# Designing an antibody against a bacterial DUF3126 domain-containing protein

Target sequence: MNADEIKKLDNYFKTIFQNSALQVKARPKKDDSCEVYIRDEFLGIIYRDEDEDELSYNFSMAILDVDLEN

Starting antibody Fv, numbered sequentially along each chain: VH: QVQLLESGGKLVKPGGSLRLSCAASGFTFDDYDMIWIRQAPGKGLEWISYIRKDDGETIYADSLMGRFTISRDNAKNSLYLQMNSLRTEDTAVYYCARSLTNDELLRYLRYIFDHWGQGTLVTVSS VL: DIVMTQSPLSLPVTPGEPASISCRSSQSLKGLVFPDKLEWYLQKPGQSPQLLIYLVSVRFSGVPDRFSGSGSGTDFTLKISRVEAEDAGVYYCMQAHTTPPTFGGGTKVEIK

The predicted pose of the binder on its target:
């Protein structure tokens, strides 16, 4: 994923979630995905999904049962 | 069954170099972050280095002052630690360890070490 | 770096009695969204360390339920409800909140 894609996704996440502490960062050796952080905490991964006729992005975040106990 | 086996520890003089190996079996080595941790004789544990599974990104303790290099060879299921400019304070048992998670979505848990090798002793003495 | 301070340094225990080990961090281990990243390891005599507890209170697979962890922020506790002979060794806490992860100095549990 190029720098322009990363920047667009960064702005989108900050806007849609109304949270300027969200950051979208490149993965140095993986160009099919990027990482999402909140202030320095890793949240999950945006996967680039390019089908024949369309481009989409899927955000995945793993949530453990223990993460829900607060 | 997960197994980690360190080798290469021996007596070396100050200023010398040494390469440690860690042979992995019983799990898909490529899928796991790997770690080196050391324990000086009669002392506690000190994390030294980390290597990430998917892009091979490395992190080192500042106390090493750039003298050590972690690497992995996924085809050989092996983790390595190249140690240069060795000092007497580097005398320790060196352990390799595996991160608990093989899931890239759980990277915030990368410093949970669920399996450790038996250790290999490095002695730096004149 | 976050300094982890354990107490006591040595803990002699009669089999069947409870044990309690304290771990204190020089900075809060609270994250914004996730549980505190505090772990406990046991190093039995002549062995490598083994994971007991992670995320303060989650027991690793195969760890008996007599081991429990608690605490938050800067103060954490490992409890053994009824100490057994195989529980002897050095217990280490470790913070995984920031890099570098750092261990406490250890607590030696001895069976009397």
């Amino acid at each position: 994923m190029n720098a322009d894609e990363i920047k667009k996704l960064d702005n989108y996440f900050k806007t849609i979630f109304q949270n300027s502490a969200l950051q979208v960062k490149a993965r140095p050796k993986k160009d099919d995905s990027c990482e999402v952080y909140i202030r320095d905490e890793f949240l999950g991964i945006i996967y680039r999904d390019e089908d024949e006729d369309e481009l989409s992005y899927n955000f995945s975040m793993a949530i453990l049962d223990v993460d829900l106990e607060n | 069954q997960v197994q980690l086996l360190e080798s290469g520890g021996k007596l070396v003089k100050p200023g010398g170099s040494l390469r440690l190996s860690c042979a992995a079996s019983g799990f898909t080595f490529d899928d796991y972050d790997m770690i080196w941790i050391r324990q000086a004789p009669g002392k506690g544990l000190e994390w030294i280095s980390y290597i990430r599974k998917d892009d091979g990104e490395t992190i080192y303790a500042d106390s090493l002052m750039g003298r050590f290099t972690i690497s992995r060879d996924n085809a050989k299921n092996s983790l390595y630690l190249q140690m240069n400019s060795l000092r007497t304070e580097d005398t320790a048992v060196y352990y390799c360890a595996r991160s608990l998670t093989n899931d890239e979505l759980l990277r915030y848990l990368r410093y949970i070490f669920d399996h450790w090798g038996q250790g290999t002793l490095v002695t730096v003495s004149s | 770096d976050i300094v982890m301070t354990q107490s006591p340094l040595s803990l002699p225990v009669t089999p069947g009695e409870p044990a309690s080990i304290s771990c204190r961090s020089s900075q809060s281990l609270k994250g914004l969204v996730f549980p505190d990243k505090l772990e406990w390891y046991l190093q039995k005599p002549g062995q490598s360390p083994q994971l007991l507890i992670y995320l303060v209170s989650v027991r690793f697979s195969g760890v008996p339920d007599r081991f429990s962890g608690s605490g938050s922020g800067t103060d954490f506790t490992l409890k053994i409800s009824r100490v057994e002979a195989e529980d002897a060794g050095v217990y280490y806490c470790m913070q995984a909140h920031t890099t570098p992860p750092t261990f406490g100095g250890g607590t030696k549990v001895e069976i009397k």

Nothing here was measured; all structures and effects are computed predictions.

## 1. Heavy-chain L105→W

Heavy-chain L105, in CDR-H3, rested against target I45 and S60. Tryptophan was predicted to impair binding, and the starting design remained the current lead. The variant could not be placed reliably on the target, perhaps because a rigid double ring fitted poorly where leucine had sat.

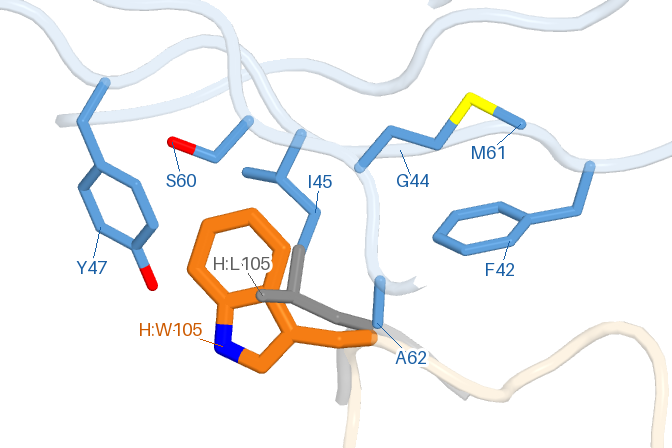
Heavy-chain L105→W near target I45 and S60, with the old side chain gray, the new one orange and target residues blue. Each close-up shows one of several predicted models, with close polar atoms joined by dashes; the text goes by what most predictions agree on, which may be fewer bonds.

## 2. Heavy-chain R52→K + D55→Y + R107→V

In CDR-H2, R52 formed a salt bridge with target E35 while lying near positively charged target R27, and D55 grazed target K29. In CDR-H3, R107 also paired with target E35, hydrogen-bonded to Y37 and leaned on F42.

The combination was predicted to be deleterious. K52 and Y55 made no lasting contacts and V107 kept only target F42, although heavy-chain Y108 and L109 reached target L64. Weaker charge pairing may have contributed, but no mutation could be singled out.

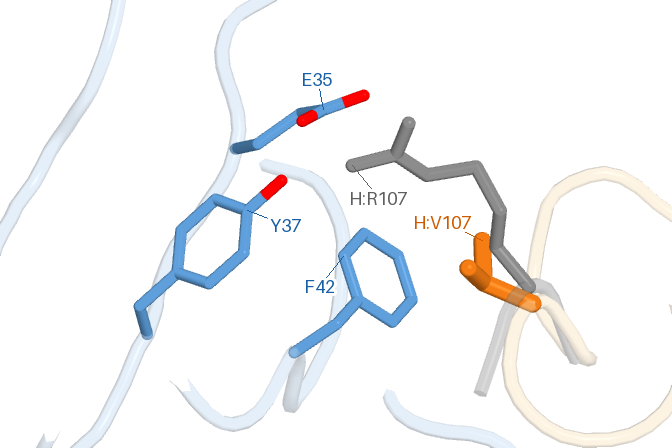
Heavy-chain R107→V beside target E35, Y37 and F42.

## 3. Heavy-chain R52→L + E104→V + L106→F

R52 paired with target E35. In CDR-H3, E104 formed a salt bridge with target R27, lay against I45 and Y47, and hydrogen-bonded to Y47; its neighbor L106 touched target A62 and L64.

This variant was expected to hurt binding severely, and its position on the target was uncertain. Replacing two charged partners with hydrocarbon was a plausible cause.

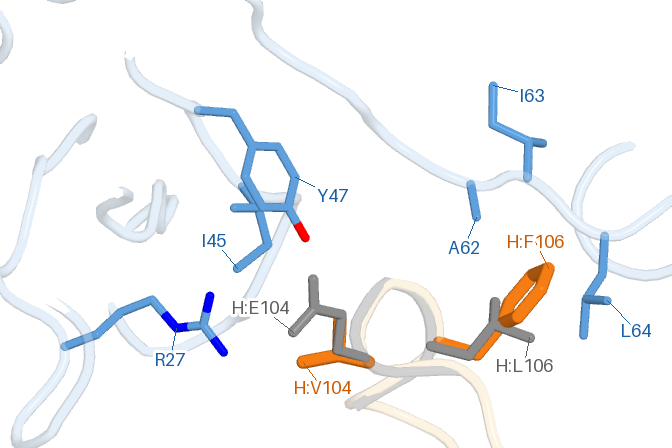
Heavy-chain E104→V + L106→F near target R27, Y47, A62 and L64.

## 4. Heavy-chain R107→K

R107 engaged target E35, Y37 and F42. Lysine was predicted to be neutral and was not adopted. It kept all three interactions, presumably because it too is long and positive, while light-chain F34 slipped off target M61.

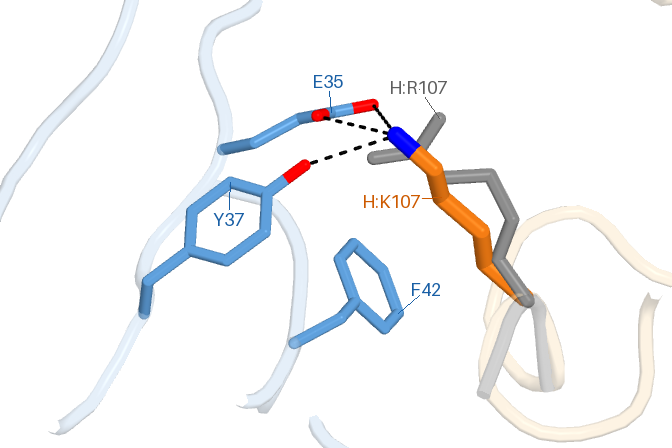
Heavy-chain R107→K with target E35, Y37 and F42.

## 5. Light-chain V33→I

V33, in CDR-L1, touched target L43 and made a backbone hydrogen bond to target E41. The extra carbon was predicted to be tolerated, without displacing the current lead.

Both contacts survived. Light-chain L32 and P35 gained packing against target E41 and V66, respectively, while light-chain F34 lost target L43 and M61, so the shifts may have canceled out.

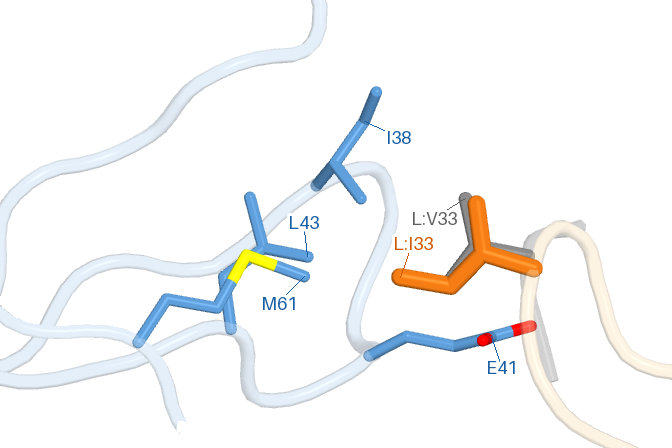
Light-chain V33→I beside target E41 and L43.

## 6. Heavy-chain D55→N

D55 only brushed target K29. Its uncharged counterpart was predicted to be damaging. N55 still brushed the lysine, but heavy-chain E104 lost its packing on target I45 and its hydrogen bond to Y47. Negative charge may have helped near K29, though the contacts did not explain the more distant losses.

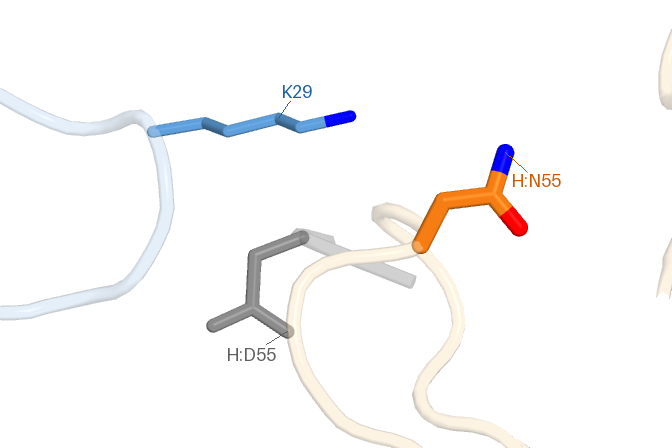
Heavy-chain D55→N near target K29, with the old binder laid onto the new pose.

## 7. Heavy-chain L105→I

L105 nestled against target I45 and S60. Its isomer was predicted to impair binding, and no dependable pose emerged. Isoleucine has the same volume but branches closer to the backbone, suggesting that shape mattered here beyond hydrophobicity.

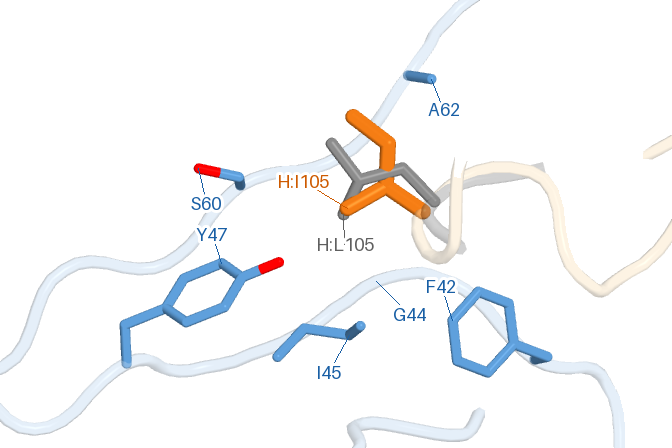
Heavy-chain L105→I near target I45, Y47 and S60.

## 8. Heavy-chain D55→Q + E104→Q + light-chain V33→Y

Heavy-chain D55 and E104 faced target K29 and R27, respectively, while light-chain V33 contacted target E41 and L43.

Together, the mutations were predicted to be strongly deleterious, with no trustworthy pose. Removing two negative charges opposite positive residues might account for this, though the bulky tyrosine could also have contributed.

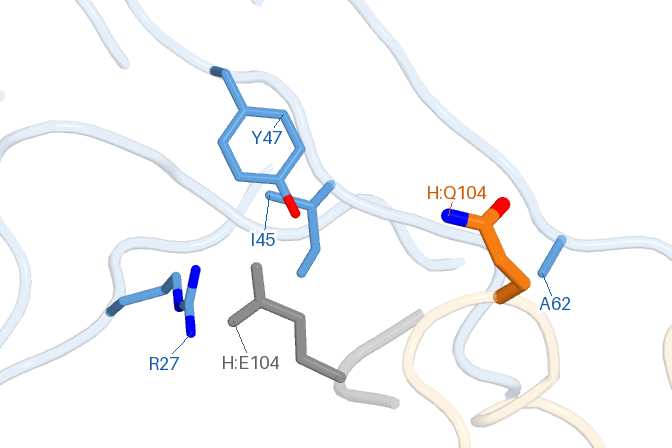
Heavy-chain E104→Q near target R27 and Y47, with the variant laid onto the earlier design's pose.

## 9. Heavy-chain E104→Q + L105→F + light-chain G31→M

Heavy-chain E104 and L105 covered target R27, I45, Y47 and S60 between them. Light-chain G31, in CDR-L1, skimmed target E41.

The prediction was for severely impaired binding, and the binder's placement was unresolved. Glutamine can hydrogen-bond but cannot form a salt bridge, one possible liability alongside the reshaped side chains at the other positions.

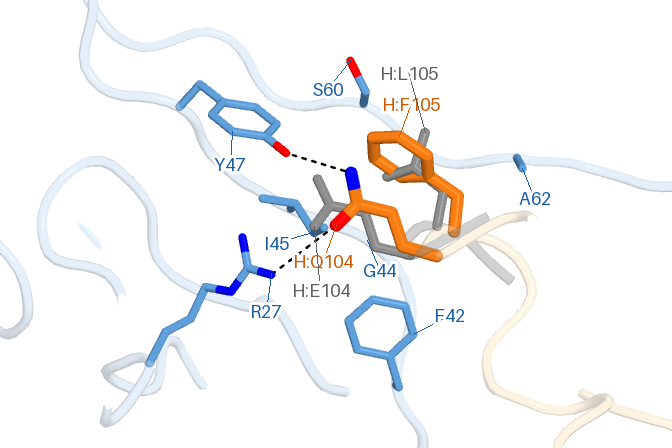
Heavy-chain E104→Q + L105→F near target R27, I45, Y47 and S60.

## 10. Heavy-chain L106→V + R107→W + light-chain F34→V

Heavy-chain L106 touched target A62 and L64, and heavy-chain R107 met target E35, Y37 and F42. Light-chain F34, in CDR-L1, spanned target L43, M61 and D67.

This set was expected to hurt binding, and it yielded no reliable pose. The shorter valines may have left gaps, but their effects could not be separated from tryptophan's.

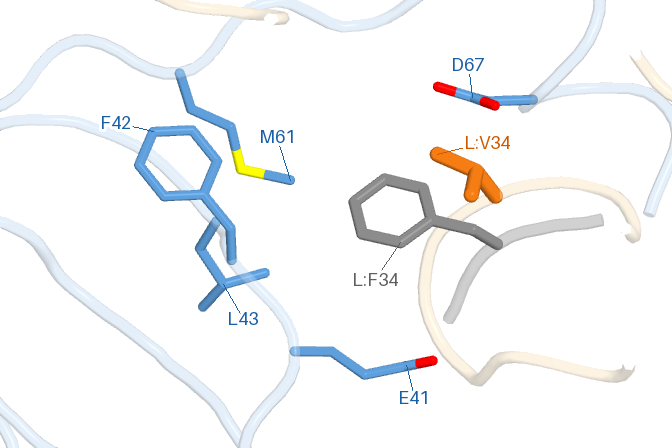
Light-chain F34→V near target L43, M61 and D67.

## 11. Heavy-chain L106→S + light-chain L32→G + L55→V

Heavy-chain L106 lay on target A62 and L64. Light-chain L32 rested on target R39 and made a backbone hydrogen bond to E41, while light-chain L55, in CDR-L2, grazed target V66.

Shrinking all three leucines was predicted to be highly damaging, leaving the pose uncertain. Hydrophobic packing was probably lost, and glycine may have loosened CDR-L1.

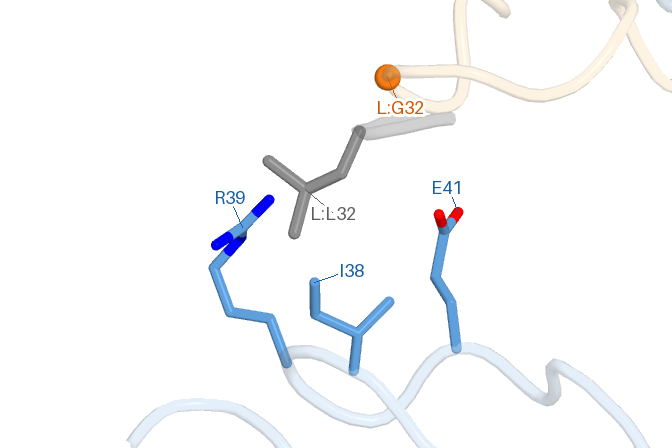
Light-chain L32→G beside target I38, R39 and E41.

## 12. Heavy-chain D55→S + E104→A + L105→A

D55 lay near target K29, E104 engaged target R27, I45 and Y47, and L105 met target I45 and S60.

These smaller residues were expected to hurt binding badly. No convincing pose was found, plausibly because charge pairing and packing were stripped away together.

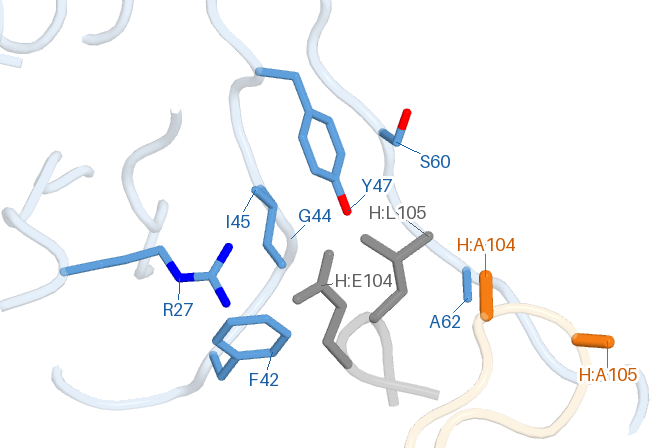
Heavy-chain E104→A + L105→A near target R27, I45 and S60, with the variant laid onto the earlier design's pose.

## 13. Heavy-chain R107→Y

R107 joined target E35 through a salt bridge, Y37 through a hydrogen bond and F42 through packing. Tyrosine was predicted to improve binding, and this variant became the current lead.

Y107 kept only the contact with target F42, while heavy-chain D54 gained a salt bridge to target K30. An aromatic ring may have suited F42 well enough to outweigh the lost polar contacts, particularly as heavy-chain R52 already offered E35 a partner.

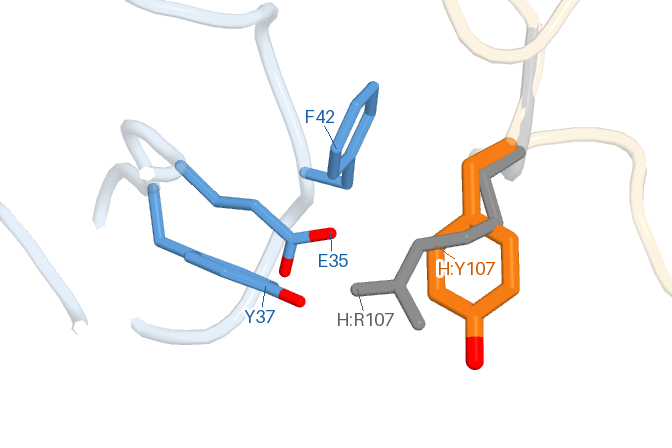
Heavy-chain R107→Y with target E35, Y37 and F42.

## 14. Heavy-chain L105→Y + Y108→H + light-chain V58→P

In the current lead, heavy-chain L105 touched target I45 and S60, while heavy-chain Y108 lay against target F42 and D67 and hydrogen-bonded to D67. Light-chain V58, in CDR-L2, met target V66.

The trio was predicted to be deleterious and was discarded. Y105 and P58 preserved their contacts, but H108 held only target D67. Among other shifts, heavy-chain L106 lost target A62, and heavy-chain D54 switched its salt bridge from target K30 to R27. Poorer packing around CDR-H3 was a possible cause.

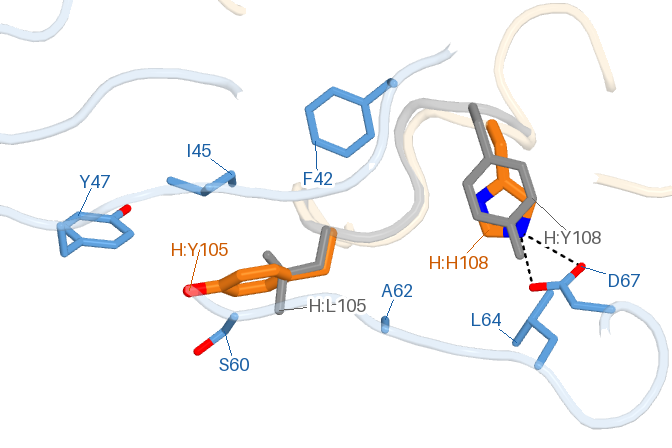
Heavy-chain L105→Y + Y108→H near target F42, I45, S60 and D67.

## 15. Heavy-chain D103→N + light-chain F34→H + A96→G

Neither heavy-chain D103, in CDR-H3, nor light-chain A96, in CDR-L3, contacted the target consistently. Light-chain F34 lay against target E41, L43, M61 and D67.

This variant was predicted to be advantageous and became the current lead, keeping heavy-chain Y107. Light-chain H34 traded packing for hydrogen bonds: one to target D67, one to the backbone of F42 and a backbone bond with E41. Heavy-chain N103 grazed target A62, which heavy-chain L105 also reached, while light-chain G96 made no lasting contact. Histidine's polar ring plausibly suited these acidic surroundings, but its contribution was not isolated.

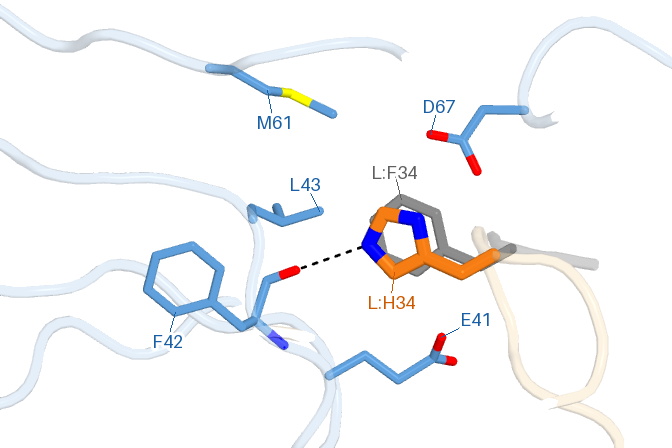
Light-chain F34→H among target E41, F42 and D67.

## 16. Heavy-chain K53→Y + E104→P + light-chain L32→T

Heavy-chain K53, in CDR-H2, had no stable target contact, whereas heavy-chain E104 engaged target R27, I45 and Y47. Light-chain L32 met target R39 and E41.

The mutations were predicted to impair binding, so the current lead stood. Y53 remained unengaged, and P104 kept only target I45. T32 added hydrogen bonds to target R39 and E41, but these may not have offset the lost salt bridge to R27 and hydrogen bond to Y47.

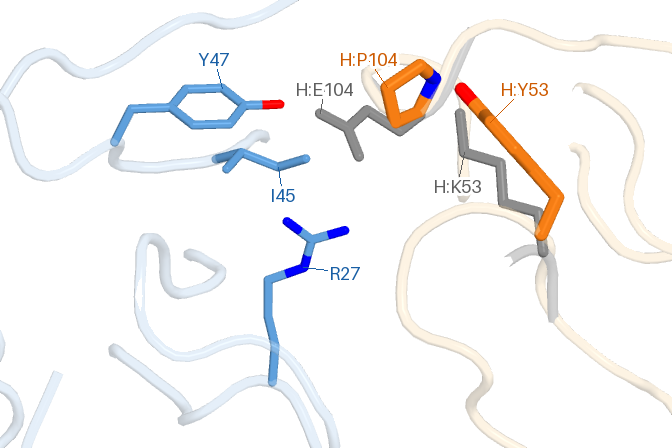
Heavy-chain K53→Y + E104→P, shown with target R27, I45 and Y47.

## The resulting design and what the target favored

Variant 15 was the best overall, carrying heavy-chain D103→N + R107→Y and light-chain F34→H + A96→G. It was predicted to be far better than the starting design, with moderate confidence in its modelled interface.

Its sequence: VH: QVQLLESGGKLVKPGGSLRLSCAASGFTFDDYDMIWIRQAPGKGLEWISYIRKDDGETIYADSLMGRFTISRDNAKNSLYLQMNSLRTEDTAVYYCARSLTNNELLYYLRYIFDHWGQGTLVTVSS VL: DIVMTQSPLSLPVTPGEPASISCRSSQSLKGLVHPDKLEWYLQKPGQSPQLLIYLVSVRFSGVPDRFSGSGSGTDFTLKISRVEAEDAGVYYCMQGHTTPPTFGGGTKVEIK

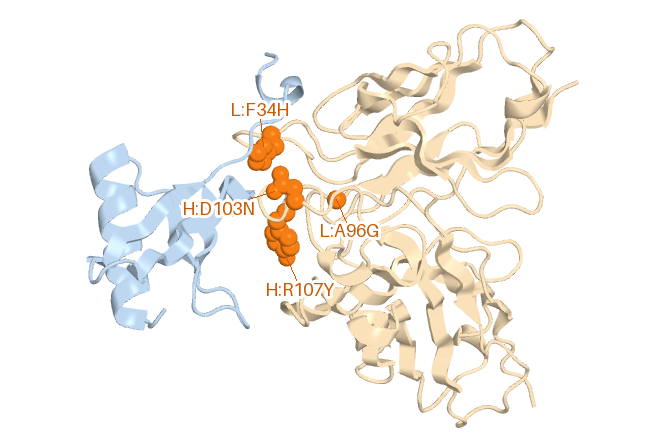
The whole final complex, with the target pale blue, the binder pale orange and side chains that differ from the start as orange spheres.

CDR-H3 and CDR-L1 carried most of the modelled interface. On the heavy chain, the predictions favored leucine at 105 against target I45, S60 and A62, and tyrosine at 107 against target F42. With less direct support, they favored keeping leucine at 106 for target A62 and L64, and tyrosine at 108 for target F42 and D67.

They also favored heavy-chain charges facing their opposites: E104 toward target R27, D55 near target K29 and R52 toward target E35. Of these, only D55 was tested alone.

On the light chain, the favored design placed hydrophobic L32 and V33 along target R39, E41 and L43, with backbone hydrogen bonds to E41. Beside them, polar H34 bonded to target E41, F42 and D67.

The predictions argued against reshaping heavy-chain L105, even to isoleucine, neutralizing heavy-chain D55 or E104, or shrinking several contacting hydrophobic side chains at once.